Engineer: What surface does this 64-residue minibinder cover on its target, a cupin domain-containing protein from Bacteroidota?

Target: MNRDQAVTPKNYLKAIRLINIEGDKCAFEIGKVPIRQHINANYFFAQTDVSSLERIPHPAPRRQYVITLKGKLRFTVSNGETFIIEPGIILIANDIAGEGHTWEVVDGDEWERIYIPLEDSVEDYFIADY

Starting binder: DEEMSSEEMKKLAKKLIRLLREYKKMIEAGGGNDEKIKELANEIINIILQLLAENKDFKFELEN

Analyst: It covers hydrophobic strand residues, including target Leu13, Leu69 and Ile116, and a loop spanning target Asn40 to Phe44. The binder's second helix supplies most contacts. All structures and outcomes here are computed predictions, not measurements.

Engineer: Each mutant is compared with the parent sequence, the best design so far. True or false: Leu62Val binds about as well?

Analyst: False; predicted binding is weaker. Leu62, in the binder's tail, rests against target Leu69 and Ile114. Valine keeps no stable contact, probably because it is too short.

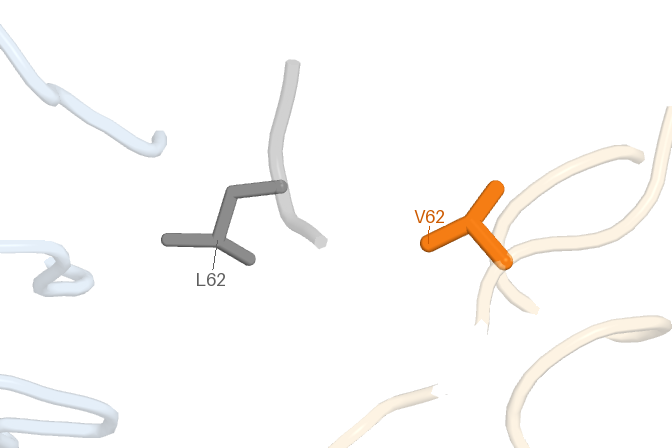
Leu62Val, with the old binder overlaid on the new pose, the old side chain gray and the new orange; target residues, blue elsewhere, are too distant to draw. These views use one predicted model apiece and draw its polar contacts as dashes; the text goes by what most predictions agree on, which may be fewer bonds.

Engineer: What's the verdict on Leu52Gly?

Analyst: Unfavorable: much weaker predicted binding. This second-helix leucine touches target Leu13, and the mutant has no reliable placement on the target. Glycine removes the side chain and may also loosen the helix.

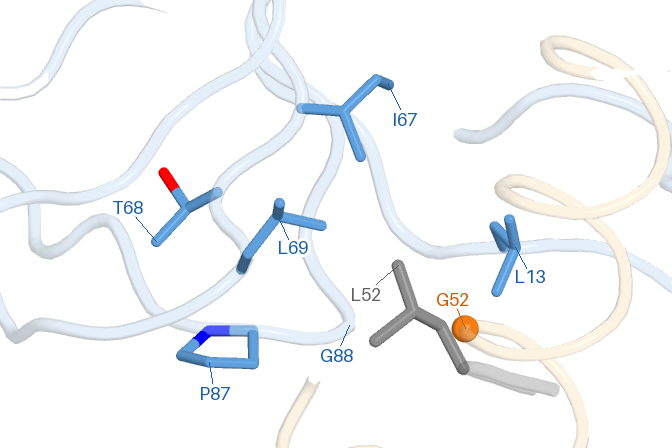
Leu52Gly, with target residues including Leu13, Ile67 and Pro87.

Engineer: How does Ile37Leu affect binding strength?

Analyst: Predicted strength decreases. The second-helix isoleucine grazes target Asn42 and Tyr43, while leucine holds no lasting contact, so side-chain shape may matter here. Binder Asp1 also loses target Lys10.

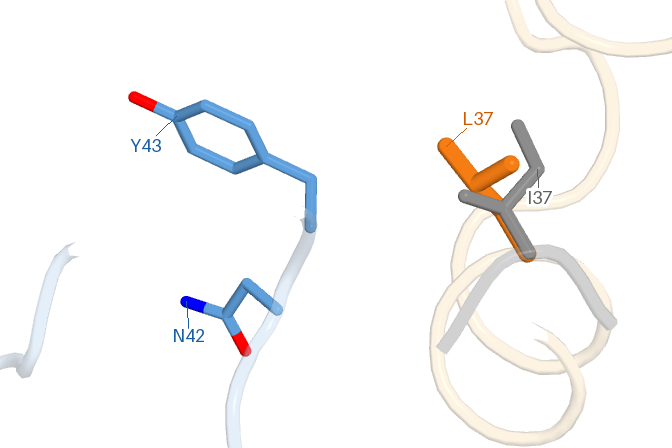
Ile37Leu beside target Asn42 and Tyr43.

Engineer: What would you expect from Ala41Ser/Leu49Tyr/Leu62Asp?

Analyst: Expect much weaker binding, with no dependable pose. In the parent sequence, binder Ala41 meets target Tyr43 and Phe44, binder Leu49 meets target Leu13 and Ile35, and binder Leu62 meets target Leu69 and Ile114. Each change adds polarity at a hydrophobic contact, but their effects can't be separated.

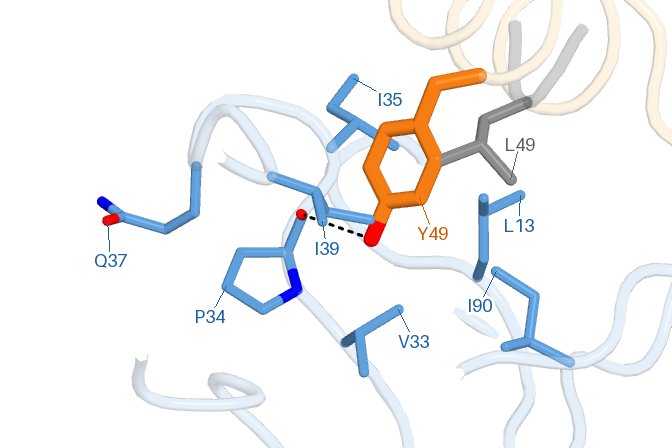
Leu49Tyr, with target residues including Leu13, Ile35 and Ile90.

Engineer: Asp1Glu/Lys38Met/Phe60Met binds about like the parent sequence. True or false?

Analyst: False; modelled binding is far weaker, and the placement is uncertain. Binder Asp1 originally touches target Lys10, binder Lys38 hydrogen-bonds to target Asn40, and binder Phe60 lies against target Leu69. Methionine supplies neither lysine's hydrogen-bond donor nor phenylalanine's ring, and either loss could contribute.

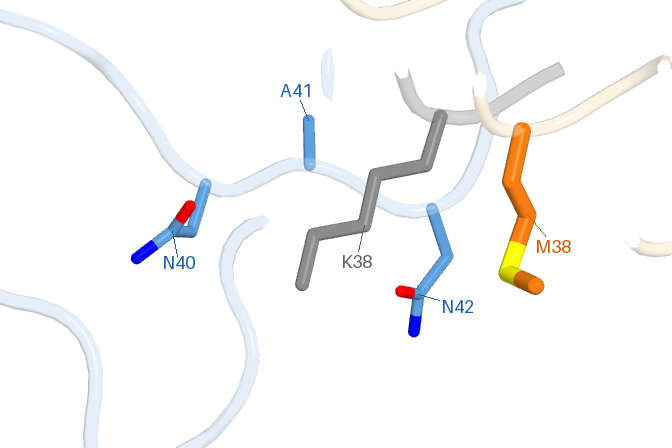
Lys38Met beside target Asn40, Ala41 and Asn42.

Engineer: Your verdict on Asn42Ile?

Analyst: Strongly unfavorable for predicted binding. Binder Asn42, on the second helix, hydrogen-bonds to the backbone of target Ala41. An isoleucine side chain cannot, which may be why no convincing complex emerges.

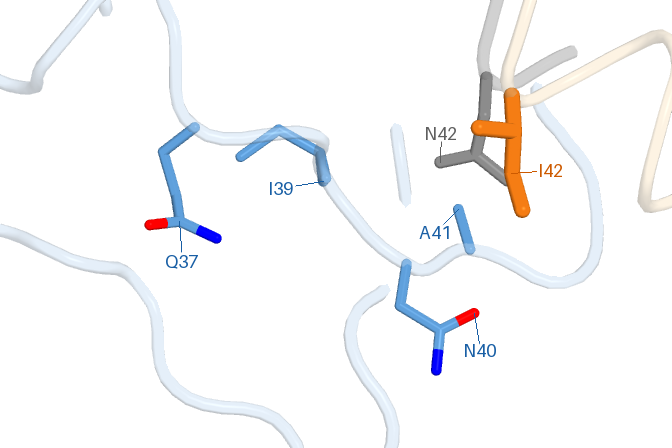
Asn42Ile with target Gln37, Ile39, Asn40 and Ala41.

Engineer: What is the impact of Ala41Leu?

Analyst: Computed binding strength falls sharply, leaving no trustworthy pose. The binder's alanine fits against target Tyr43 and Phe44. Leucine is also hydrophobic, so the likely problem is too much bulk beside those rings.

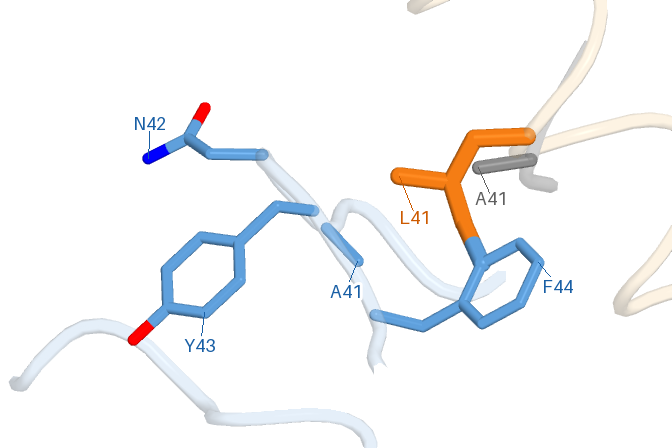
Ala41Leu with target Ala41, Asn42, Tyr43 and Phe44.

Engineer: What should I expect from Ser5Thr/Asn42Lys/Lys56Pro?

Analyst: Expect far weaker binding, without a clear pose. In the binder's loops, Ser5 has no regular partner and Lys56 touches target Gly88. Replacing binder Asn42 may again disrupt its bond to the target backbone, though this mutant doesn't isolate that change.

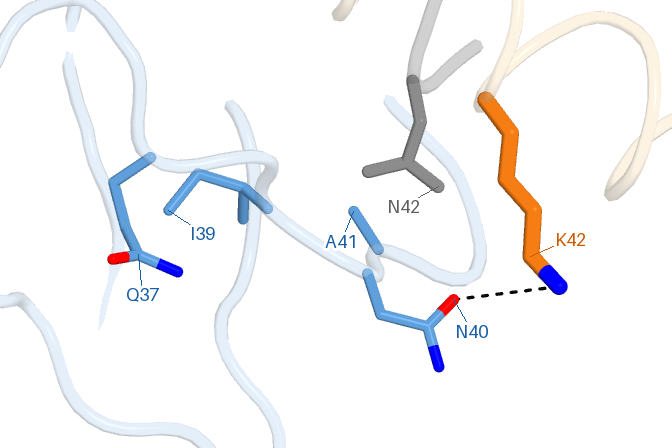
Asn42Lys with target Gln37, Ile39, Asn40 and Ala41.

Engineer: True or false: Glu43Gln/Leu49Asn/Leu52Val leaves binding about equal?

Analyst: False; predicted binding is much worse, and the complex is poorly defined. Binder Glu43 has no consistent contact to lose, but both leucines cover target Leu13, and binder Leu49 also reaches target Ile35. Making one polar and the other shorter plausibly undermines that hydrophobic patch.

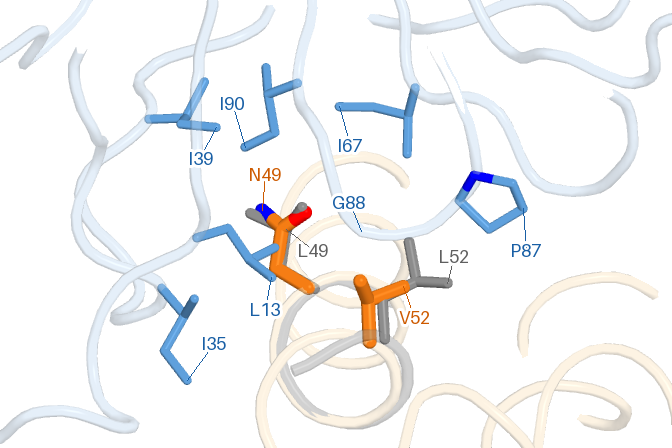
Leu52Val and Leu49Asn overlaid on the parent sequence's pose, with target residues including Leu13 and Ile35.

Engineer: What's the verdict on Lys38Leu/Glu43Lys/Phe60Thr?

Analyst: Unfavorable: far weaker modelled binding, with no reliable placement. The changes remove the amine that bonds to target Asn40 and the ring against target Leu69, while reversing a charge on the second helix. Any of these could matter.

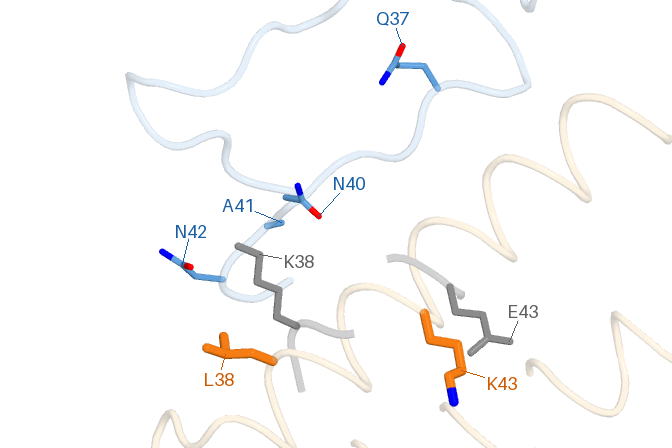
Lys38Leu and Glu43Lys with target Gln37, Asn40, Ala41 and Asn42.

Engineer: What does Ala53Ile do to binding strength?

Analyst: Predicted strength drops steeply. This alanine, late in the second helix, nestles against target Leu13 and Ile35. The mutant has no settled pose, suggesting that isoleucine, branched close to the backbone, fits poorly.

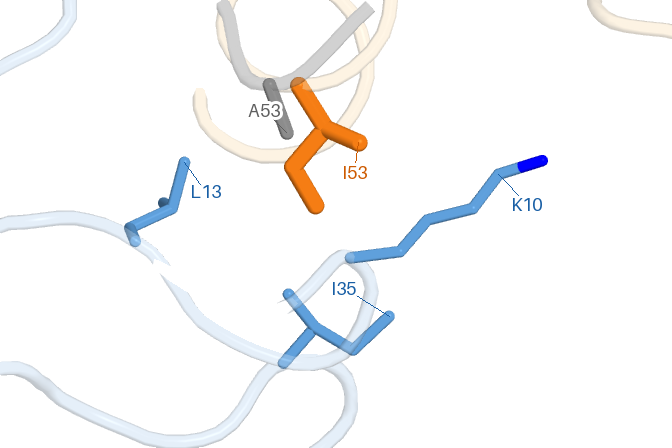
Ala53Ile with target Lys10, Leu13 and Ile35.

Engineer: What would you expect from Asp1Ser/Glu28Ala/Lys56Pro?

Analyst: Expect stronger binding; this becomes the parent sequence. Serine gives up aspartate's contact with target Lys10, and position 28, on the binder's first helix, has no stable contact either way. Proline only brushes target Pro87 and Gly88, where lysine rested on the latter. It might stiffen the binder's loop, but the contacts don't explain the gain, and no single change earns the credit.

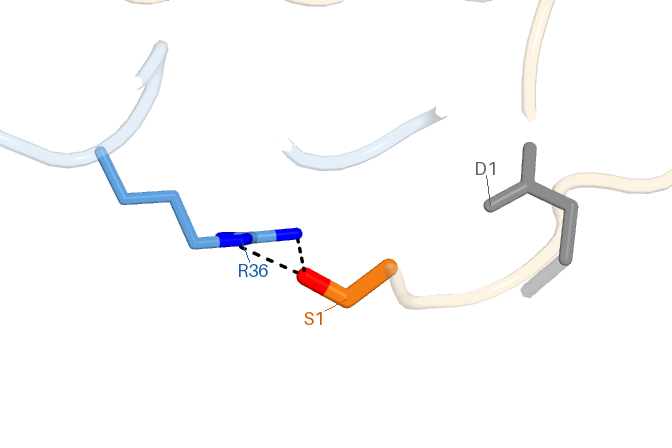
Asp1Ser with target Arg36, the old binder overlaid on the new pose.

Engineer: Ile27Met binds about like this new parent sequence. True or false?

Analyst: False; predicted binding is stronger, so the change joins the parent sequence. Neither side chain at this first-helix position steadily touches the target, suggesting an indirect effect. Binder Asn42 gains a hydrogen bond to the backbone of target Asn40, and binder Leu49 reaches target Ile67. Packing is lost between binder Glu3 and target Lys10, and between binder Leu62 and target Ile114.

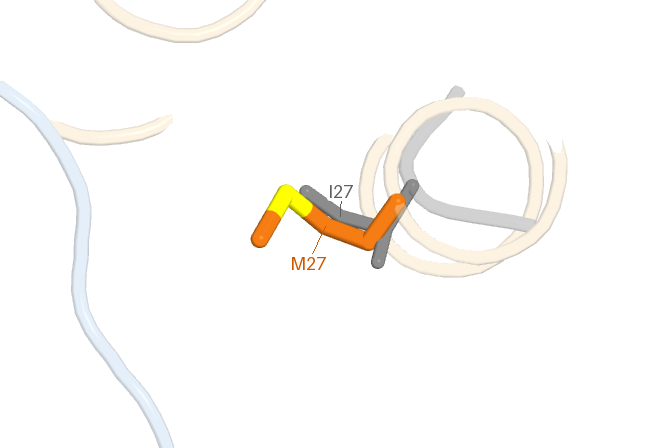
Ile27Met, with no target residue near enough to draw.

Engineer: Your verdict on Ile45Val/Gln50Leu/Glu63Gln?

Analyst: Unfavorable: much weaker predicted binding. Valine retains isoleucine's partners, target Phe44 and Ile116. Binder position 50 goes from grazing target Ile35 to lying against target Arg36, and binder position 63 newly brushes target Ala46 and Thr48. Despite other gains, binder Asn42 loses its bond to the target Asn40 backbone, binder Lys38 leaves target Ala41, and binder Leu49 leaves target Ile35. The helix may sit less snugly, but the responsible change is unclear.

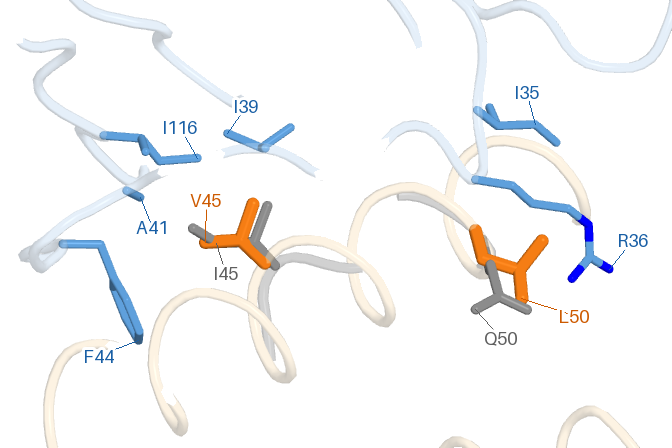
Ile45Val and Gln50Leu, with target residues including Ile35, Arg36, Phe44 and Ile116.

Engineer: How does Gly32Ile/Gln50Leu/Ala53His affect binding strength?

Analyst: Predicted strength is about unchanged, and the parent sequence stays. Binder Ile32, in a loop, makes a new contact with target Tyr43, and binder Leu50 again meets target Arg36. Histidine keeps alanine's contact with target Leu13, adds target Ile35 and hydrogen-bonds to the backbone of target Lys10. Binder Leu52 gains target Pro87, while binder Leu49 loses target Ile35. Added contacts need not improve a prediction.

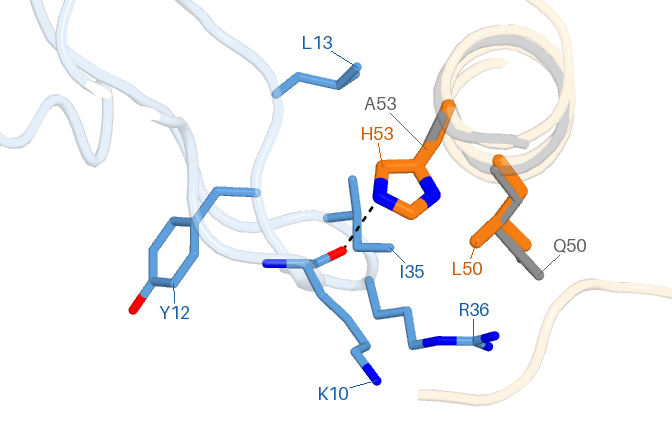
Ala53His and Gln50Leu, with target residues including Lys10, Leu13, Ile35 and Arg36.

Engineer: What should I expect from Tyr23Val/Lys38His/Asn42Trp?

Analyst: Expect far weaker binding, with no credible pose. Binder Tyr23, on the first helix, leans on target Phe44 and bonds to its backbone, while binder Lys38 and Asn42 hold target Asn40 and Ala41. Together, the changes probably dismantle the hydrogen bonding along that loop.

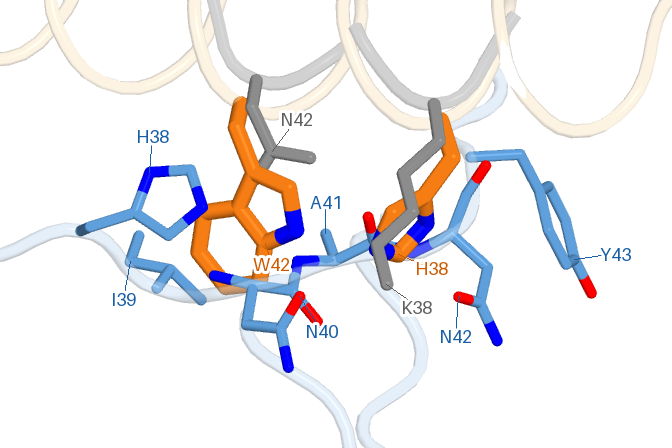
Lys38His and Asn42Trp overlaid on the parent sequence's pose, with target His38 through Tyr43.

Engineer: Which design is best overall?

Analyst: The one carrying Asp1Ser/Ile27Met/Glu28Ala/Lys56Pro. It is predicted to bind far better than the start, with a confidently modelled interface.

Its sequence: SEEMSSEEMKKLAKKLIRLLREYKKMMAAGGGNDEKIKELANEIINIILQLLAENPDFKFELEN

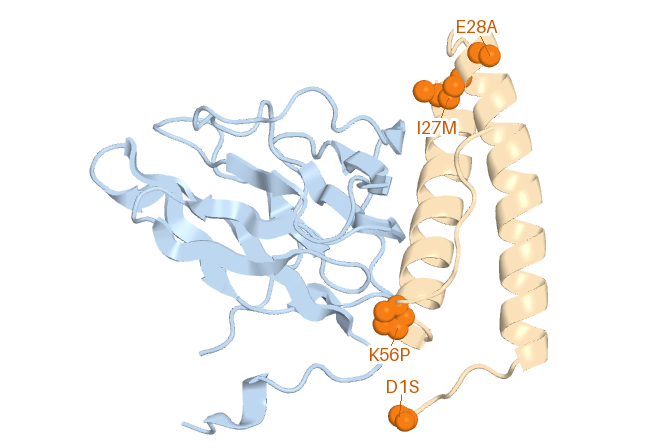
The final complex, with the target pale blue, the binder pale orange and the side chains of Asp1Ser/Ile27Met/Glu28Ala/Lys56Pro as orange spheres.

Engineer: So what does this target want from a binder?

Analyst: The predictions favor hydrogen-bonding side chains along the target's Asn40 to Phe44 loop, supplied by binder Tyr23, Lys38 and Asn42. Around target Phe44, they favor a small alanine at binder position 41, alongside the binder's hydrophobic Ile44 and Ile45. Binder Leu49 and Ala53 cover target Leu13, the large nonpolar binder residues Phe60 and Leu62 cover target Leu69, and binder Glu3 forms a salt bridge with target Lys10.

On the binder, they also favor keeping Met27, Ile37 and Leu52, although none is a main contact in the final complex, and retaining Ser1, Ala28 and Pro56 as a set. They disfavor leucine's bulk at 41, losing the hydrogen bonds at 42, glycine at 52, a shorter side chain at 62 and, less certainly, polarity at 49. At 53, isoleucine is disfavored but histidine is tolerated alongside other changes, so shape and chemistry there seem to matter more than size alone.